The target is a bacterial addiction module antidote protein of the HigA family.

Target sequence: MRKTAKRRPPVHPGEILREEFMKGRDLSAYALSKGLGVPAPRVNDLINEKRGLSPDTARRLAAYFGNSVEFWMGLQADYEIELERDKCSDEELHAIVNAPSG

Starting minibinder: MEEKLKEQVEKMREVYEEHRQYMAEGRDKEETYYLVLGKAKKVFKEAPEEVEKAPEFMNALSAALKAIYSSLYQ

This is the structural model for those sequences.
Amino acid sequence: MRKTAKRRPPVHPGEILREEFMKGRDLSAYALSKGLGVPAPRVNDLINEKRGLSPDTARRLAAYFGNSVEFWMGLQADYEIELERDKCSDEELHAIVNAPSG
Amino acid sequence: MEEKLKEQVEKMREVYEEHRQYMAEGRDKEETYYLVLGKAKKVFKEAPEEVEKAPEFMNALSAALKAIYSSLYQ
């Protein structure tokens, strides 16, 4: 029986912001914080992956970069889903009884 | 400006489709990830400033990035 493939750590939205949106533009955390209208520690904590991406920050990022709030919130949701996969096994989930028919 | 936007959007959509094709062909996930992510970054970096601000391009970029990053966990 082949063993399960080794899992890569979940990708934090801060990594995507840092590597894909800031690095190519030579955009500093300070400059981004000024553009978003938030304190610099809030941006630093996000890009250092110490803080999750809140809806308020997602709205500001979408406005700043010209993409959707749904993109940013989707990244956070994917991250949280992947973290939860490591905490709750498939076996535990399969034990949950389906909702009754409405 | 419309022609430049259309060109860059098409390039980004081609990156998205290339990624999808490679995954469907069963190519190595990590190799595909790095190759296609690099292409997406290049298309983004080469975009003129006015294209970079256009929602159509940013949405195409976002779709490609989400697909590429999500594939690591499938």

Every structure and binding effect here is a computer prediction, not a measurement.

## Binder position 33

With Y33F, would the binder hold the target more firmly? Yes, far more firmly, by prediction. The starting design has no reliable bound arrangement, and removing this hydroxyl from helix 2 gives it one. F33 makes no lasting contact with the target, so the benefit may be indirect, perhaps through the binder's own packing. This variant becomes the current lead.

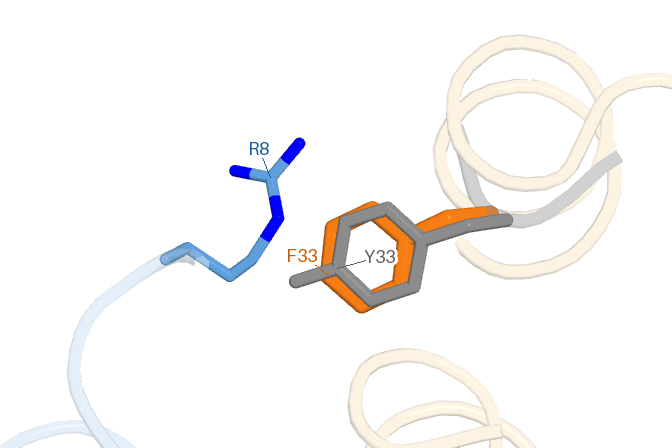
Y33F, with the old side chain in gray, the new one in orange and target R8 in blue. In every panel, a dashed line is a polar contact in that particular model; the text goes by what most predictions agree on, which may be fewer bonds.

## Binder positions 62 and 73

Do S62V and Y73A damage the interface? Yes, predicted binding suffers badly. On helix 4 of the current lead, S62 hydrogen-bonds to target N67 and touches F71, while Y73 rests against target P10, V11 and E82 and hydrogen-bonds to the V11 backbone. Neither replacement can form those bonds, and either could explain why the variant finds no convincing placement. Both are dropped.

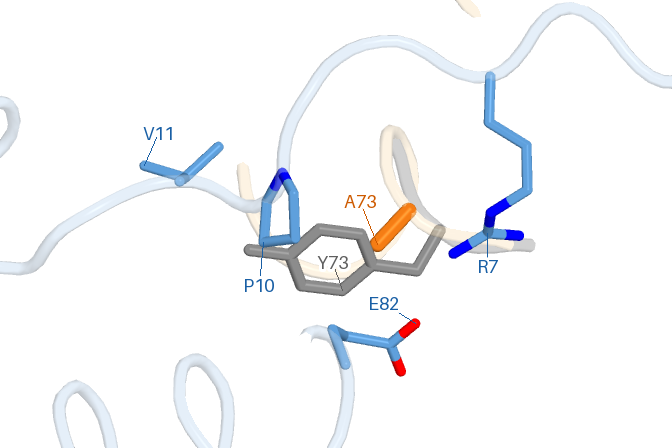
Y73A overlaid on the earlier pose, with target R7, P10, V11 and E82.

## Binder position 41

Is K41L expected to increase affinity? No, a large decrease is expected. K41, on helix 2, forms a salt bridge with target E20. Leucine has no charge to offer, which probably explains why the binder no longer docks reliably. The current lead keeps its lysine.

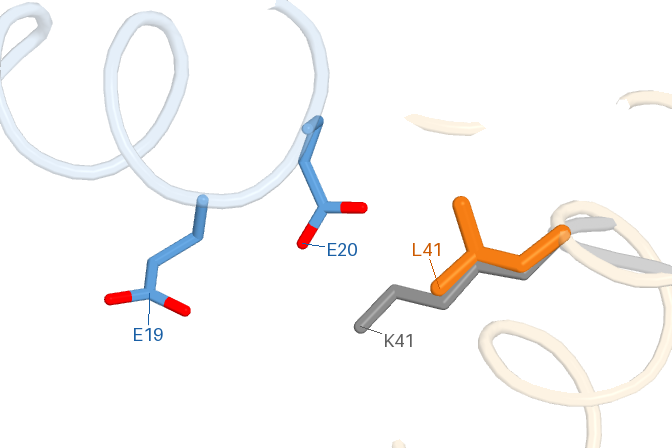
K41L overlaid on the earlier pose, with target E19 and E20.

## Binder position 73

Does Y73R help or hurt? It hurts predicted binding. Arginine forms salt bridges with target E82 and D86 and a hydrogen bond to the R8 backbone. However, it gives up tyrosine's contacts with target V11 and brings positive charge close to target R7. Those costs apparently outweigh the new bonds, so Y73 stays.

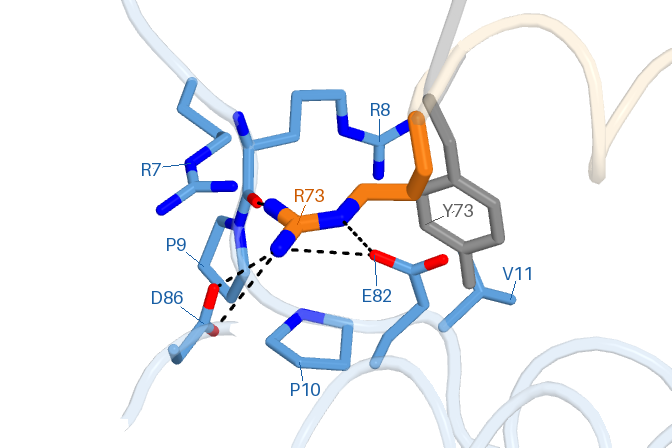
Y73R among target R7, R8, P10, V11, E82 and D86.

## Binder positions 69 and 73

Is Y69R with Y73E an upgrade? No, it is a steep predicted downgrade. Y69, on helix 4, lies against target V11, I16 and E20 and hydrogen-bonds to E20. With both tyrosines replaced, no dependable complex emerges. Charged side chains probably suit this partly nonpolar surface less well than rings do. Neither mutation is kept.

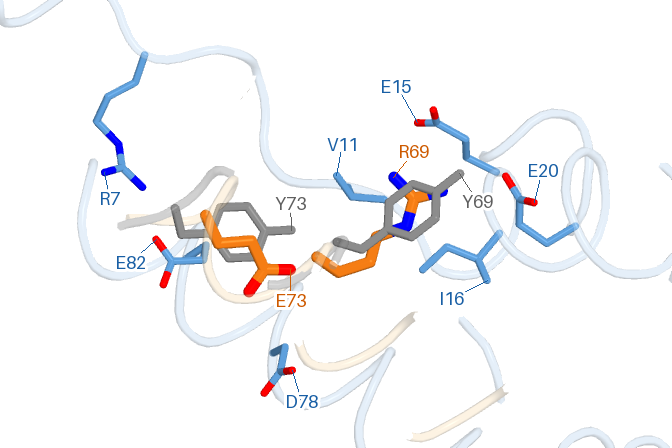
Y69R and Y73E overlaid on the earlier pose, with target V11, I16, E20 and E82.

## Binder positions 58 and 73

With M58D and Y73P, is binding increased, decreased or unchanged? Predicted binding is sharply decreased. M58, on helix 4, touches target F21 and N67 in the current lead, whereas the variant has no settled position. Aspartate may sit poorly beside that phenylalanine, while proline removes the Y73 ring and may distort the helix. Their effects cannot be separated, and both are discarded.

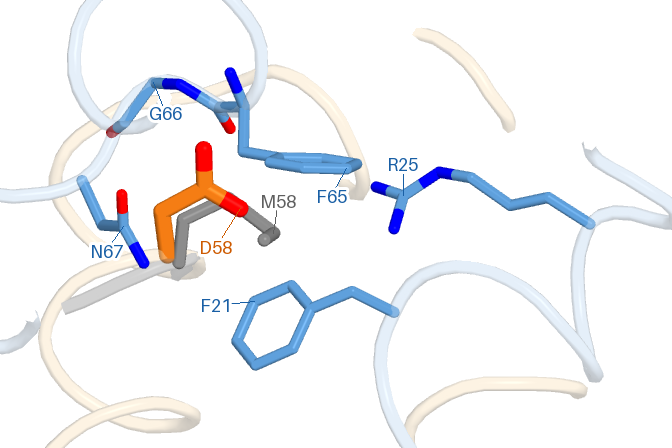
M58D overlaid on the earlier pose, with target F21, R25, F65 and N67.

## Binder positions 59 and 72

Given N59S and L72W, would the binder grip more firmly? No, the modelled grip is weaker. On helix 4, serine loses N59's hydrogen bond to the target S68 backbone. Tryptophan retains leucine's contact with target R8, reaches V11 and adds hydrogen bonds to R8 and P9, but binder E30 loses its salt bridge to target R8. The added contacts seem not to repay the losses, and the current lead stands.

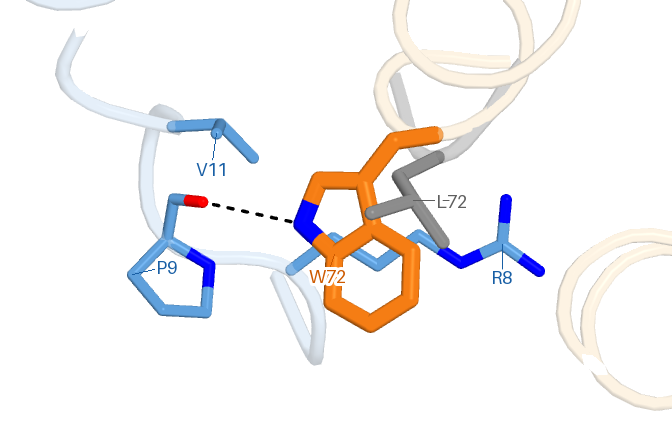
L72W beside target R8, P9 and V11.

## Binder position 62

Does S62L harm the interface? Yes, binding is predicted to suffer greatly. Leucine cannot reproduce serine's hydrogen bond to target N67 and may be too bulky beside target F71. The variant has no trustworthy bound structure, so S62 stays.

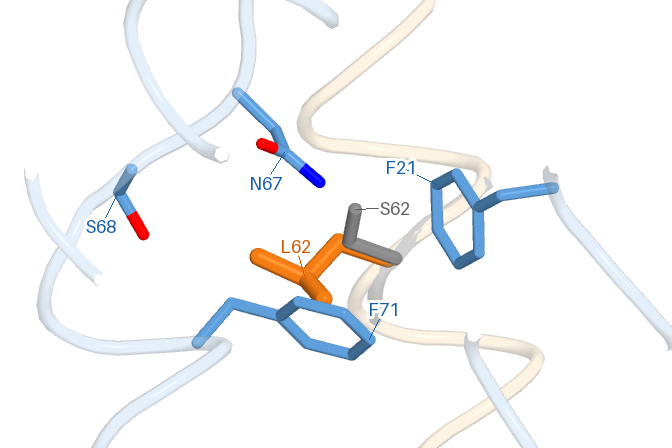
S62L overlaid on the earlier pose, with target F21, N67, S68 and F71.

## Binder positions 62 and 66

Are S62R and K66Y expected to raise affinity? No, a large drop is expected. On helix 4, K66 touches target F71 and forms a salt bridge with D78. Tyrosine removes that charge, arginine may crowd the space serine occupies, and docking becomes uncertain. Either mutation could be responsible, and neither is carried forward.

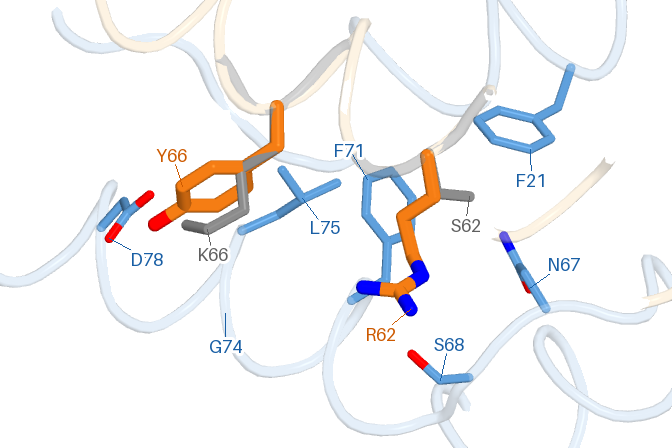
S62R and K66Y overlaid on the earlier pose, with target N67, F71 and D78.

## Binder position 58

Does M58N help or hurt? It helps predicted binding. Methionine's packing against target F21 and N67 gives way to hydrogen bonds with target R25 and the F65 backbone. A short amide, able to donate and accept, seems well matched to these partners. Binder F44 and E52 also gain contact with target G24 and R25, respectively. M58N joins Y33F in the current lead.

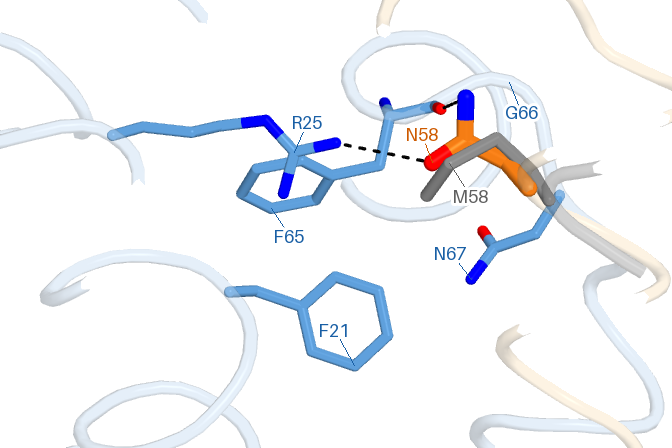
M58N among target F21, R25, F65, G66 and N67.

## Binder position 69

Is Y69F an upgrade? No, it is a major downgrade in the prediction. Phenylalanine preserves the ring that meets target V11 and I16 but lacks the hydroxyl that bonds to target E20. That small difference leaves the binder without a reliable placement, suggesting that the hydrogen bond matters. Y69 is retained.

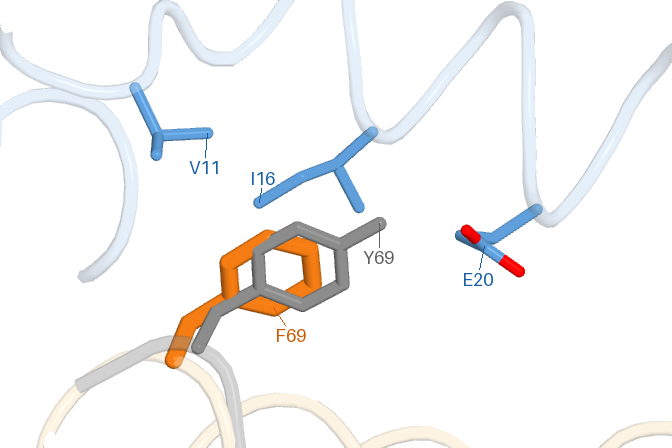
Y69F overlaid on the earlier pose, with target V11, I16 and E20.

## Binder positions 34 and 52

Do Y34E and E52Q leave binding increased, decreased or unchanged? Computed binding is increased. On helix 2, Y34 only grazes target R8, and E34 has no steady partner here. On helix 3, Q52 touches target R25 more lightly than E52 does. Binder L37 gains contact with target E20, while binder Y73 loses its packing against target V11. These contacts do not readily explain the gain. Both mutations enter the current lead.

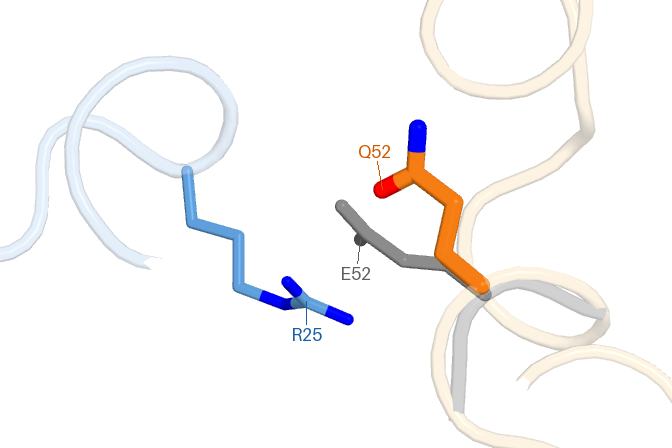
E52Q beside target R25.

## Binder positions 59 and 69

Would N59Q and Y69L give the binder a firmer hold? No, the predicted hold is looser. Q59 hydrogen-bonds to the target G66 backbone, which N59 now only brushes. L69 still meets target V11 and I16 but loses tyrosine's packing and hydrogen bond with E20. That loss is a plausible cause, as with Y69F, though several other contacts shift too. The current lead is unchanged.

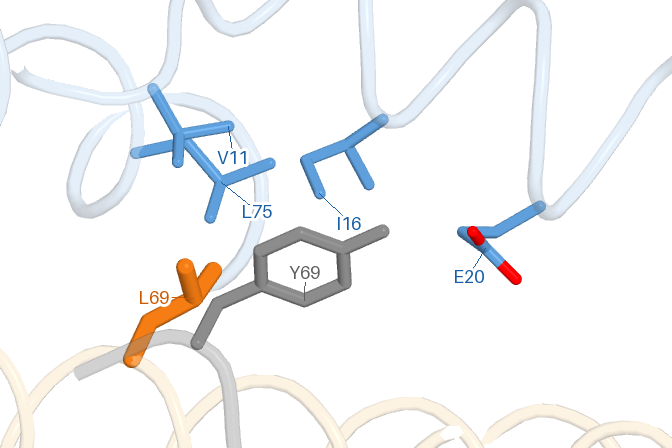
Y69L among target V11, I16, E20 and L75.

## Binder positions 37 and 44

Do L37M and F44K damage the interface? Yes, modelled binding suffers severely. Both lie on helix 2, where M37 touches target E20 as leucine does. Lysine replaces F44's packing against target G24 and R25 with a positive charge near R25, and binder N58 loses its hydrogen bonds to the target. Repulsion is a likely explanation, although F44K is not tested alone. Both mutations are dropped.

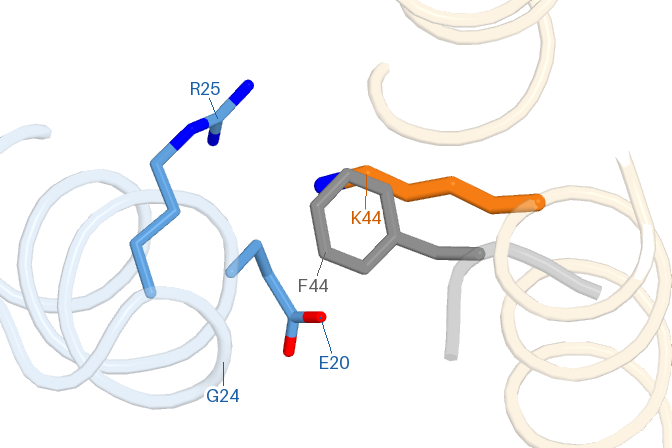
F44K beside target E20, G24 and R25.

## Binder positions 41 and 44

Should K41R and F44V increase affinity? Yes, an increase is expected. Arginine keeps the salt bridge to target E20 and also lies against it. Valine only skims target E20 and R25, but binder Q52, P55 and N58 settle against target R25, G66 and F65, respectively. This fit may outweigh the loss of binder K66's contact with target G74 and binder S70's hydrogen bond to target D78. The mutations join the current lead together, their separate contributions unknown.

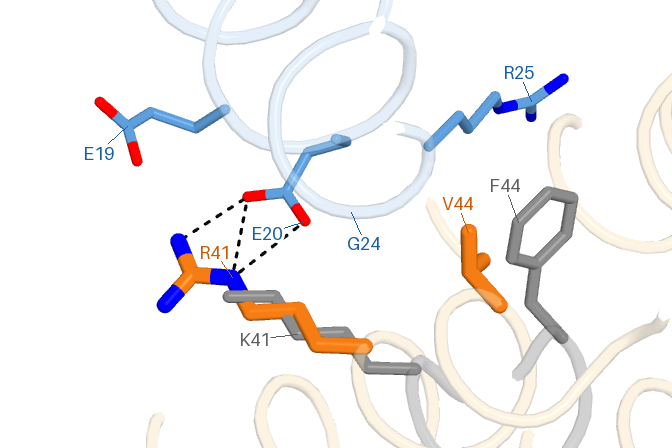
K41R and F44V with target E19, E20, G24 and R25.

## Binder position 70

Does S70R help or hurt? Neither, as predicted binding stays about the same. S70, on helix 4, scarcely reaches target D78, whereas arginine rests against it and forms a salt bridge. The cost of restraining a flexible side chain and displacing water may cancel the attraction. The current lead keeps S70.

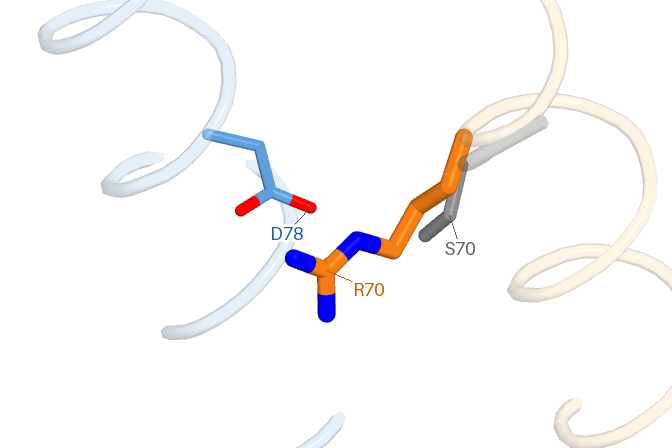
S70R beside target D78.

## What this target wants from a binder

The best design overall carries Y33F, Y34E, K41R, F44V, E52Q and M58N. It has a confidently modelled interface and is predicted to bind far better than the start.

Final sequence: MEEKLKEQVEKMREVYEEHRQYMAEGRDKEETFELVLGKARKVVKEAPEEVQKAPEFNNALSAALKAIYSSLYQ

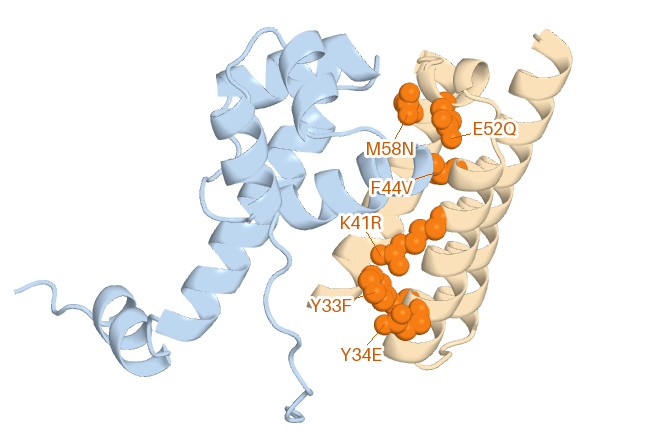
The final complex, with the target pale blue, the binder pale orange and side chains that differ from the start as orange spheres.

The predictions favor an interface built on binder helix 4. Tyrosine suits positions 69 and 73, pairing ring packing with hydrogen bonds to target E20 and the V11 backbone, respectively. Position 62 favors a small, polar serine beside target N67 and F71, and position 58 an asparagine linking target R25 and the F65 backbone. Binder L61 and L65 cover target F21.

On helix 2, the predictions favor phenylalanine at 33 and a positive charge at 41, facing target E20. The best design pairs arginine there with an uncharged valine at 44, and its E30 and E34 both form salt bridges with target R8.

The predictions disfavor bulk at binder position 62, replacing Y69 or Y73, losing the charge at 41 and, probably, placing positive charge near target R7 or R25. An extra salt bridge alone is no assurance of better predicted binding.